The surface this antibody covers is a highly charged patch, built from two loops and their flanking helices, on a Ner winged helix-turn-helix DNA-binding domain-containing protein from Alphaproteobacteria. Every structure and every effect on binding described here comes from computation, not experiment.

Target: MVLDLDRHGMIVTRLAAKGITLSQIAREIDRTRGLITSVSQGHYRSRRVEEAIAAHLDCCPPDIWPDRYDDEENT

Starting antibody: VH: QVHLEESGGGLVKPGGSLRLSCVASGFTFSDYEMSWIRQAPGKGLEWLSYISARGKVTSNADSMKGRFTISRDNARSSLYLQVHSLRVEDTAVYYCARGEGEEGPIDEPFDHWGQGTLVTVSS VL: QSALTQPPSASGTPGQRVTISCSGSSSFIRRRPIHWYQQLPGTAPKLLIYSNNKRPSGVPDRFSGSRSGTSASLAISGLRSEDEADYYCAADKDIFGAVVFGTGTKVTVL

Backbone model:
Amino acid sequence: MVLDLDRHGMIVTRLAAKGITLSQIAREIDRTRGLITSVSQGHYRSRRVEEAIAAHLDCCPPDIWPDRYDDEENT
Amino acid sequence: QVHLEESGGGLVKPGGSLRLSCVASGFTFSDYEMSWIRQAPGKGLEWLSYISARGKVTSNADSMKGRFTISRDNARSSLYLQVHSLRVEDTAVYYCARGEGEEGPIDEPFDHWGQGTLVTVSS
Amino acid sequence: QSALTQPPSASGTPGQRVTISCSGSSSFIRRRPIHWYQQLPGTAPKLLIYSNNKRPSGVPDRFSGSRSGTSASLAISGLRSEDEADYYCAADKDIFGAVVFGTGTKVTVL
């Protein structure tokens, strides 16, 4: 898991262009805003949070975080 | 260390009601979303209901709407499933399972399950 | 329709490799992570693989997961008698906690 604050900034900017804040997403799924921010930045993984962000950006989580959703066999 | 223990199952007649309980220990219960999942004898797993960590969001499988109500009491580290209008096809082992948490590595879905409690619906 | 379909059974002898498929509609499964659960006879399910190919702590590396398009696979290498169990794939259905379980596969060790 790798921090990517540039990607985080783009996510926040894209959400803001749609009138959506990380706090609104936090309330929608009943998670803390700190967790939403941390998942967006790459400190933590959460499928729930990643799916919620992607839904508001009208895409799927691998479109935002291809590095987190590797479909290739690794084992 | 993480432990979930279901109770409240038993024999009930069609049309009856039960309240299933799941007591949690070994982790901060109020940080974790929870689900109920059931398994009819000889059948597969069926997700039933979900509740968010603070209880503000719930959802139910479409087949259970109006009959099953999930709730939680975070002060008692307890999860509940109220089941009404029971039918023979509701006969199953009912499991509680832990979902995502708020801190640490939190993305392991249903990483801990209880032992299950058997509900038998029969005349 | 959005159900995850698995073969009802699979078998092998000790030491062999057994694979189990999990498939669904392309619109549902295409970009959803797949998880796998092992259920030993008479016990609760146990998380075996999550997010296509990740193993929780304590799961042996002879269990592996992979994904190609609309299909996912669980592989059990070096099959042992204690691997005789039912195996279920699963995926999140929505952002509000709904989950779809696969139809289940009974693995028999001969």

Numbering is sequential along each chain. Antibody residues are marked heavy-chain or light-chain, and unmarked residues belong to the target. Each round mutates the best design so far and is compared with it.

What follows from heavy-chain Asp107Gly and light-chain Asp92Asn, both in CDR3 loops?

Prediction: The design ranks far lower. Originally, heavy-chain Asp107 rests on Arg45 and makes a backbone hydrogen bond with Arg47, while light-chain Asp92 salt-bridges Arg47. The variant cannot be placed reliably, but removing two acids beside arginines plausibly hurts.

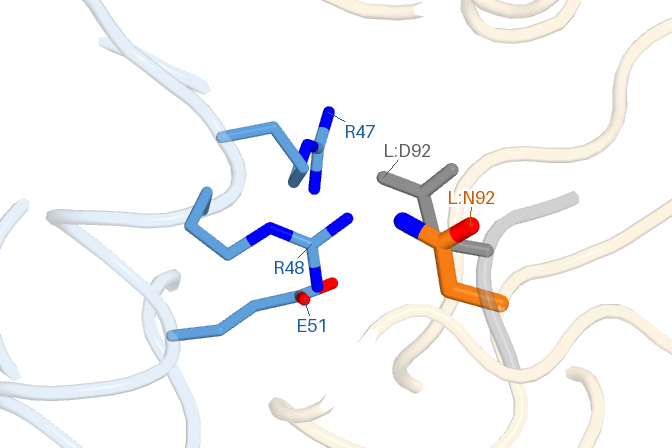
Light-chain Asp92Asn near Arg47, Arg48 and Glu51, with the old side chain gray, the new orange and target residues blue. In every panel, a dashed line is a polar contact in that particular model; some don't hold up in repeat predictions, and the text doesn't count them.

What about heavy-chain Pro109Phe (CDR3) with light-chain Arg31Leu/Ile95Leu (CDR1 and CDR3)?

Prediction: Computed binding goes down sharply. The original residues lie against Arg47, Cys60 and the Glu51–Ala52 pair, respectively. With no dependable model of the variant, the cause stays unclear.

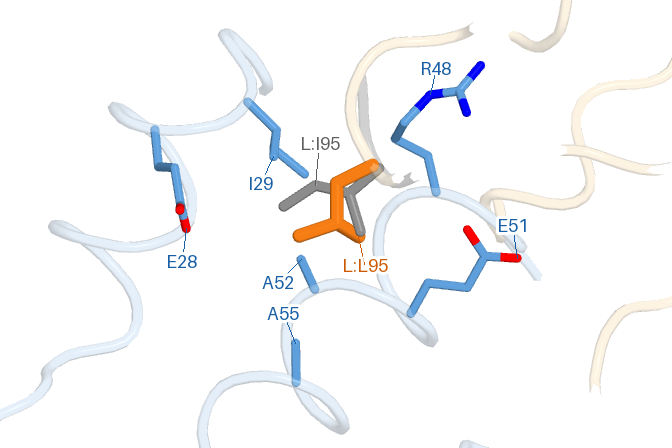
Light-chain Ile95Leu, overlaid on the earlier pose, near Glu51 and Ala52.

How does heavy-chain Asp107Leu fare with light-chain Arg31Lys?

Prediction: The pair is predicted to strengthen binding greatly and is carried forward. Heavy-chain Leu107 gives up the Arg47 hydrogen bond but stays against Arg45, whose long aliphatic stem can suit a nonpolar neighbor. Light-chain Lys31 keeps Cys60, reaches Pro62 and salt-bridges Asp63. Either mutation could be responsible.

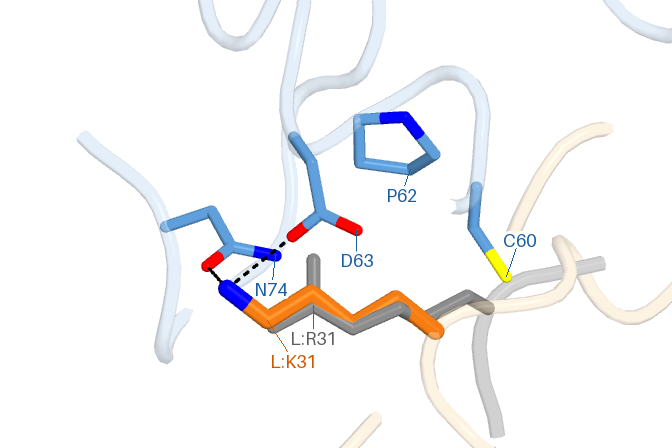
Light-chain Arg31Lys beside Cys60, Pro62 and Asp63.

What does heavy-chain Glu33Asp/Pro105Met, in CDR1 and CDR3, do?

Prediction: It ranks much lower. Heavy-chain Glu33 bridges both Arg31 and Arg48, whereas the shorter aspartate holds only Arg31 here. Heavy-chain Met105 meets Tyr44, where proline had only grazed Arg45, and heavy-chain Glu102 loses Arg31. The missing salt bridges may explain the drop.

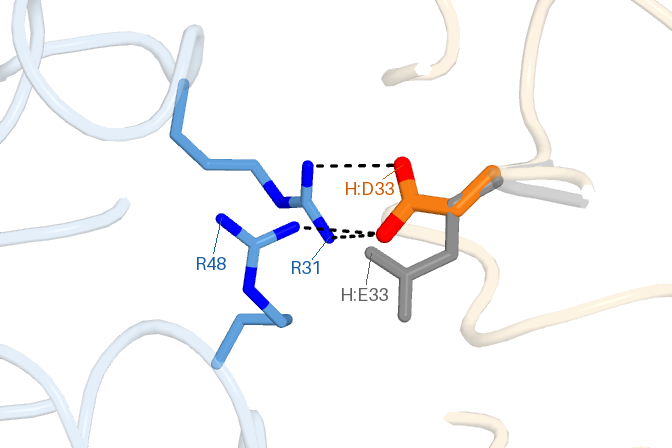
Heavy-chain Glu33Asp with Arg31 and Arg48.

And heavy-chain Arg54Tyr/Glu108Gln (CDR2 and CDR3) with light-chain Asn53Pro (CDR2)?

Prediction: These are predicted to destabilize the complex substantially. Heavy-chain Tyr54 engages Asp30 more than the arginine does, and heavy-chain position 108 has no lasting contact either way. Light-chain Pro53 cannot donate the asparagine's hydrogen bond to the Asp70 backbone, and heavy-chain Glu102 again loses Arg31, both possible costs.

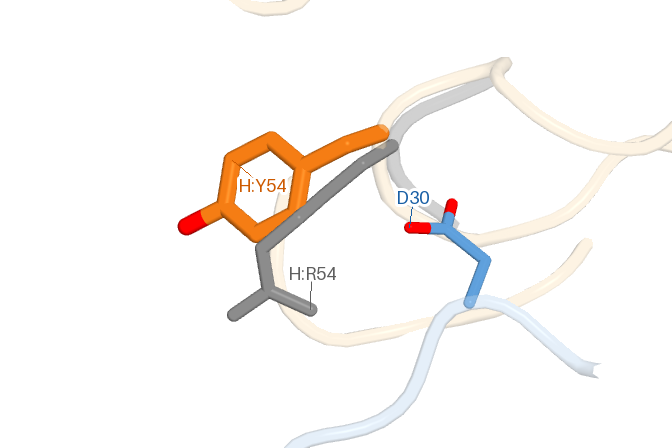
Heavy-chain Arg54Tyr next to Asp30.

What happens with heavy-chain Lys56Phe/Glu102Tyr, in CDR2 and CDR3?

Prediction: Computed binding goes down. Heavy-chain Phe56 keeps the lysine's Asp30 contacts, including a backbone hydrogen bond. Heavy-chain Tyr102 still leans on Arg31 but, being neutral, forfeits the salt bridge, which may contribute.

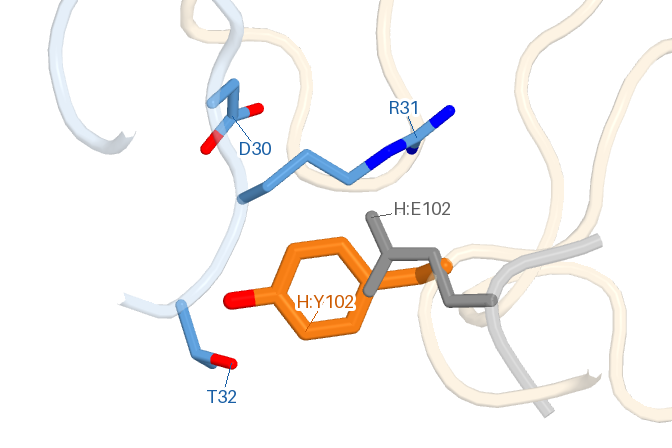
Heavy-chain Glu102Tyr near Asp30, Arg31 and Thr32.

Where do heavy-chain Glu103Asp and light-chain Gly97Arg, both in CDR3 loops, lead?

Prediction: The variant ranks far lower. The original residues only brush Tyr44 and Arg48, respectively, and the new arrangement is uncertain. An arginine near Arg48 could bring crowding or repulsion.

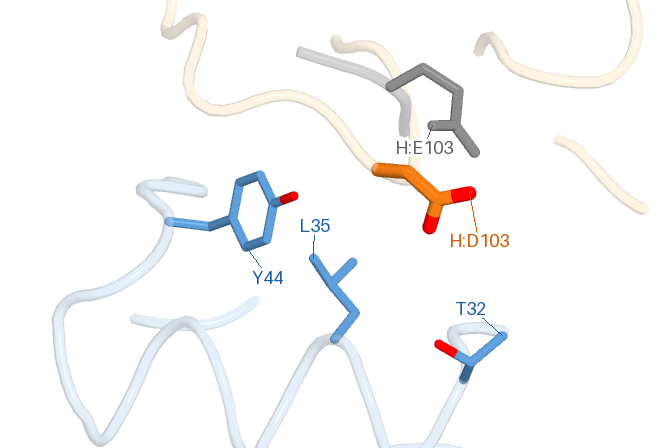
Heavy-chain Glu103Asp near Thr32, Leu35 and Tyr44.

What is the effect of heavy-chain Glu100Tyr/Leu107Glu, within CDR3?

Prediction: It is predicted to impair binding severely. Heavy-chain Glu100 salt-bridges Arg31 and hydrogen-bonds to Ser46 and the backbone of Arg47 and Arg48, a network tyrosine is unlikely to reproduce. The leucine on Arg45 also goes, and no trustworthy structure separates the effects.

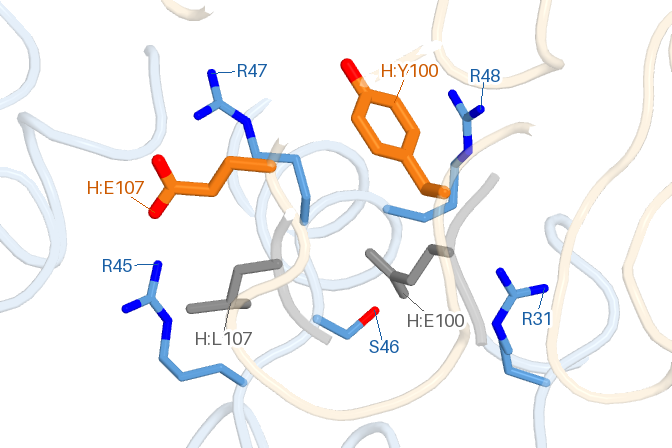
Heavy-chain Glu100Tyr/Leu107Glu with Arg31 and Arg45 through Arg48.

How about heavy-chain Val57Phe/Gly104Leu, in CDR2 and CDR3?

Prediction: Computed binding falls steeply. The valine sits against Ile29 and Asp30, and the glycine skims Tyr44. Both replacements add bulk, but the model is too uncertain to show whether they crowd the target.

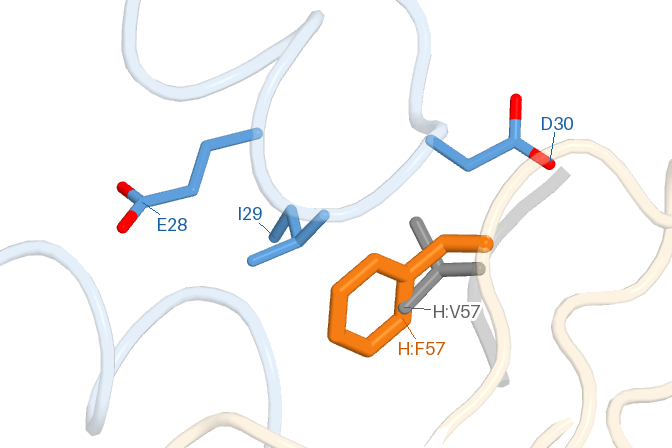
Heavy-chain Val57Phe beside Glu28, Ile29 and Asp30.

What if heavy-chain Glu33Asp/Pro105Met is combined with light-chain Pro33Leu in CDR1?

Prediction: The trio is predicted to stabilize the complex and becomes the best design so far. Light-chain Pro33 touches only Tyr69, while leucine also reaches Arg47, Glu51, Pro61 and Pro62, apparently filling a partly nonpolar hollow. Heavy-chain Asp33 now holds both Arg31 and Arg48, and heavy-chain Met105 stays marginal. Because the heavy-chain pair alone ranks much lower in round four, the leucine makes the difference.

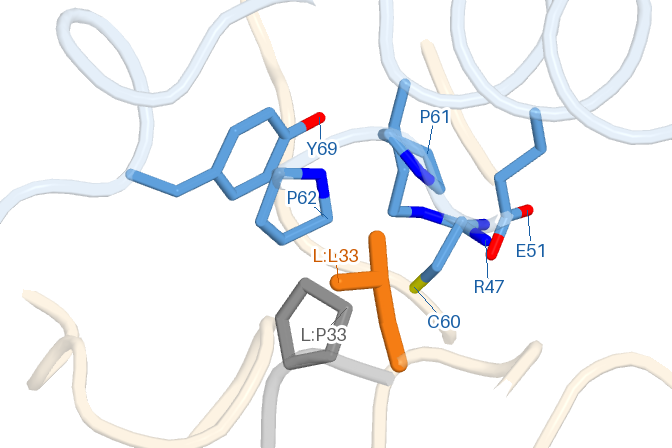
Light-chain Pro33Leu among Arg47, Glu51, Pro61, Pro62 and Tyr69.

What comes of heavy-chain Gly104Gln/Pro109Asp, within CDR3?

Prediction: Computed binding goes up, and both mutations are kept. Heavy-chain Gln104 lies against Met1 and Tyr44, where glycine offers no side chain. Heavy-chain Asp109 retains the proline's contact with Arg47 and adds a salt bridge to it. Both plausibly help.

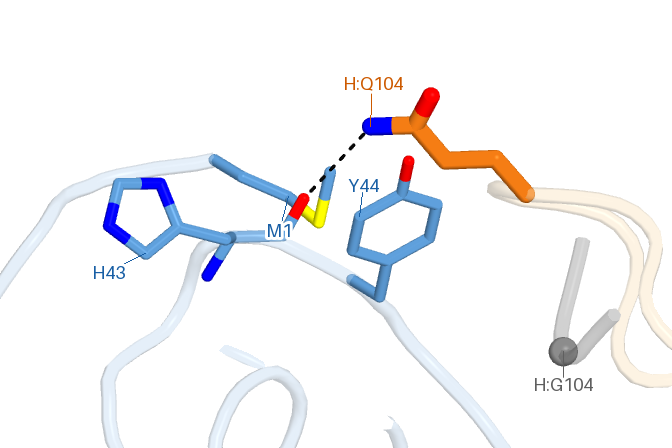
Heavy-chain Gly104Gln near Met1 and Tyr44, with the old binder overlaid on the new pose.

How does heavy-chain Glu100Trp/Leu107Ile compare?

Prediction: It ranks far lower. Tryptophan puts a large neutral ring into the glutamate's polar network, and isoleucine reshapes the side chain covering Arg45 and Ser46. No reliable placement emerges, so neither can be singled out.

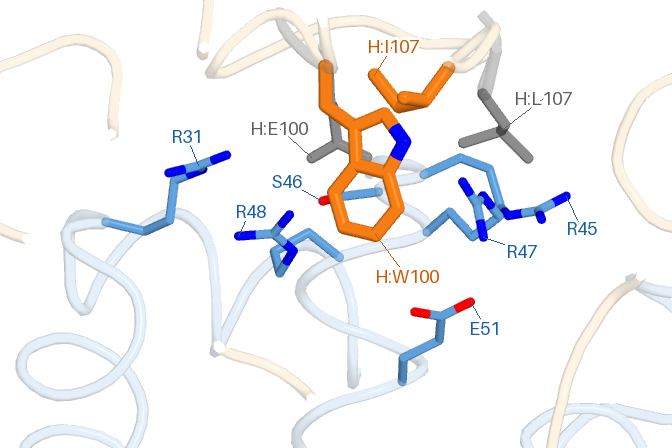
Heavy-chain Glu100Trp/Leu107Ile with Arg31 and Arg45 through Arg48.

And heavy-chain Glu100Asp with light-chain Asn52Phe in CDR2?

Prediction: Computed binding is essentially unchanged, and the pair is not adopted. The shorter acid keeps Arg48 but loses Arg31, Ser46 and Arg47. Light-chain Phe52 rests on Cys60, where asparagine had only brushed Pro62, and heavy-chain Ile106 gains a backbone hydrogen bond with Arg47. Gains may offset losses.

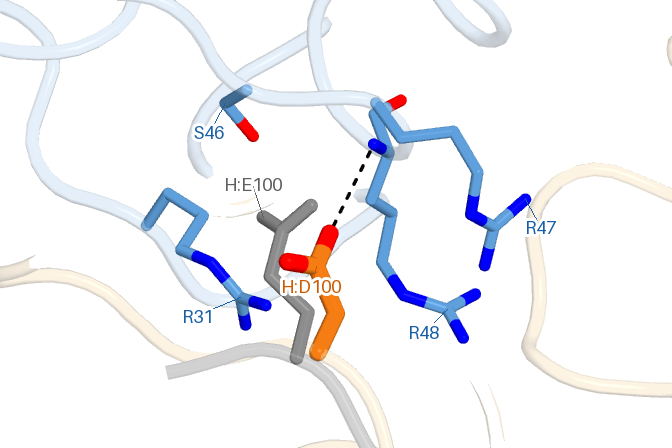
Heavy-chain Glu100Asp near Arg31, Ser46, Arg47 and Arg48.

What do heavy-chain Asp33Glu/Leu107Ser and light-chain Lys31Arg bring?

Prediction: They are predicted to weaken binding greatly. Heavy-chain Glu33 keeps both salt bridges, light-chain Arg31 adds one to Asp58, and heavy-chain Ser107 trades Arg45 for a hydrogen bond to the Arg47 backbone. Elsewhere, heavy-chain Tyr50 loses its Arg48 hydrogen bond and light-chain His35 leaves Arg47. These mixed changes do not readily explain so large a drop.

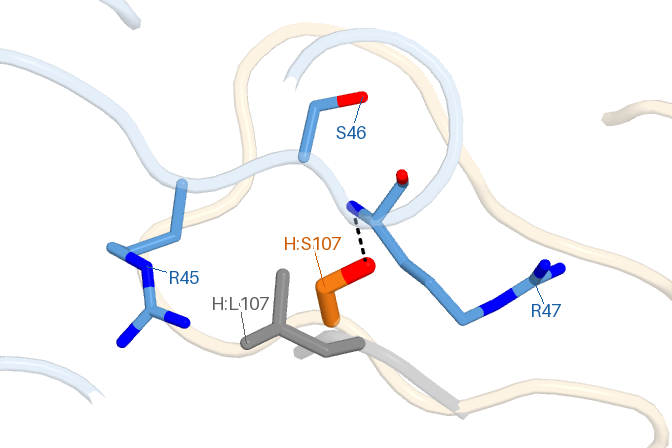
Heavy-chain Leu107Ser beside Arg45, Ser46 and Arg47.

What about heavy-chain Tyr50Arg and light-chain Ser51Asn, in the CDR2 loops?

Prediction: The design ranks much lower. Heavy-chain Tyr50 lies against Arg48 and hydrogen-bonds to it, whereas arginine puts positive charge near Arg47 and Arg48, suggesting repulsion. Light-chain Asn51 keeps Tyr69 and adds Arg47.

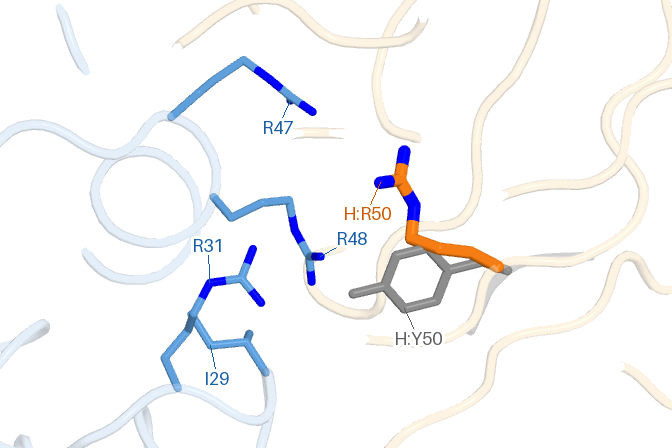
Heavy-chain Tyr50Arg near Arg31, Arg47 and Arg48.

How does light-chain Ile95Val/Gly97Val, within CDR3, turn out?

Prediction: Computed binding goes down heavily. Light-chain Ile95 spans Glu28, Ile29 and Ala52 and makes a backbone hydrogen bond with Arg48, while the smaller valine meets only Ala55. Light-chain Val97, like the glycine, hardly reaches Arg48. Lost packing is a plausible cause.

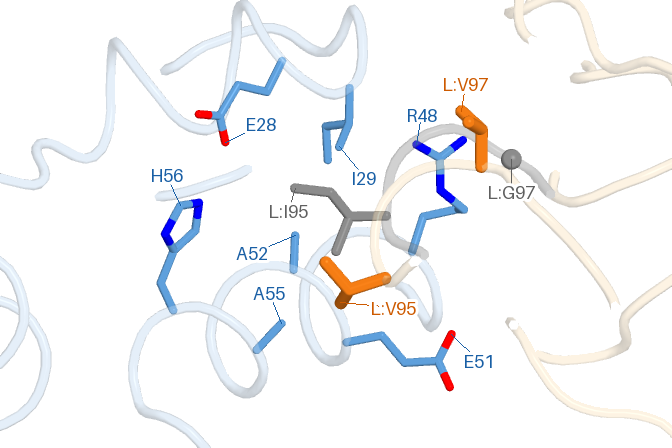
Light-chain Ile95Val/Gly97Val near Glu28, Ile29, Arg48, Ala52 and Ala55.

The best design overall comes from round eleven and ranks far higher than the start, with a confidently modelled interface. It carries heavy-chain Glu33Asp/Gly104Gln/Pro105Met/Asp107Leu/Pro109Asp and light-chain Arg31Lys/Pro33Leu.

Final antibody: VH: QVHLEESGGGLVKPGGSLRLSCVASGFTFSDYDMSWIRQAPGKGLEWLSYISARGKVTSNADSMKGRFTISRDNARSSLYLQVHSLRVEDTAVYYCARGEGEEQMILEDFDHWGQGTLVTVSS VL: QSALTQPPSASGTPGQRVTISCSGSSSFIRKRLIHWYQQLPGTAPKLLIYSNNKRPSGVPDRFSGSRSGTSASLAISGLRSEDEADYYCAADKDIFGAVVFGTGTKVTVL

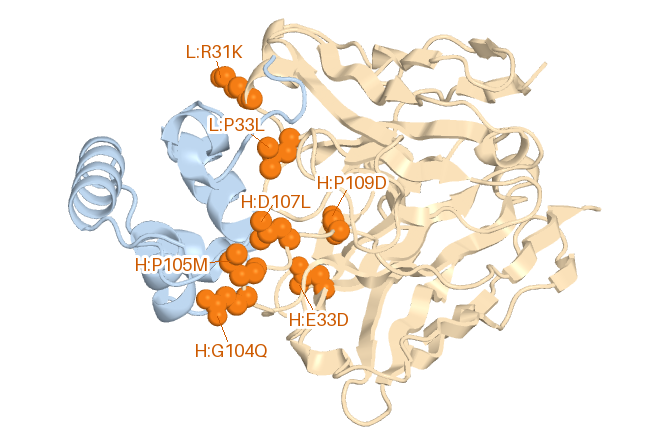
The final complex, target pale blue and binder pale orange, with side chains that differ from the start as orange spheres.

What does this target want from a binder?

The predictions favor acids facing Arg31, Arg47 and Arg48, at heavy-chain positions 33, 100 and 109 and light-chain position 92, with heavy-chain Tyr50 hydrogen-bonding to Arg48. Around them, they favor nonpolar packing: light-chain Leu33 by Pro61, Pro62 and Tyr69, heavy-chain Leu107 along Arg45, and light-chain Ile95 against Ile29 and Ala52. Heavy-chain CDR2 covers Asp30, and heavy-chain Gln104 extends the interface to Tyr44.

They disfavor positive charge near Arg47 and Arg48, aromatic rings at heavy-chain position 100, and trimming light-chain Ile95. Only light-chain Pro33Leu is isolated by a direct comparison, so the other preferences remain inferences from combined mutations.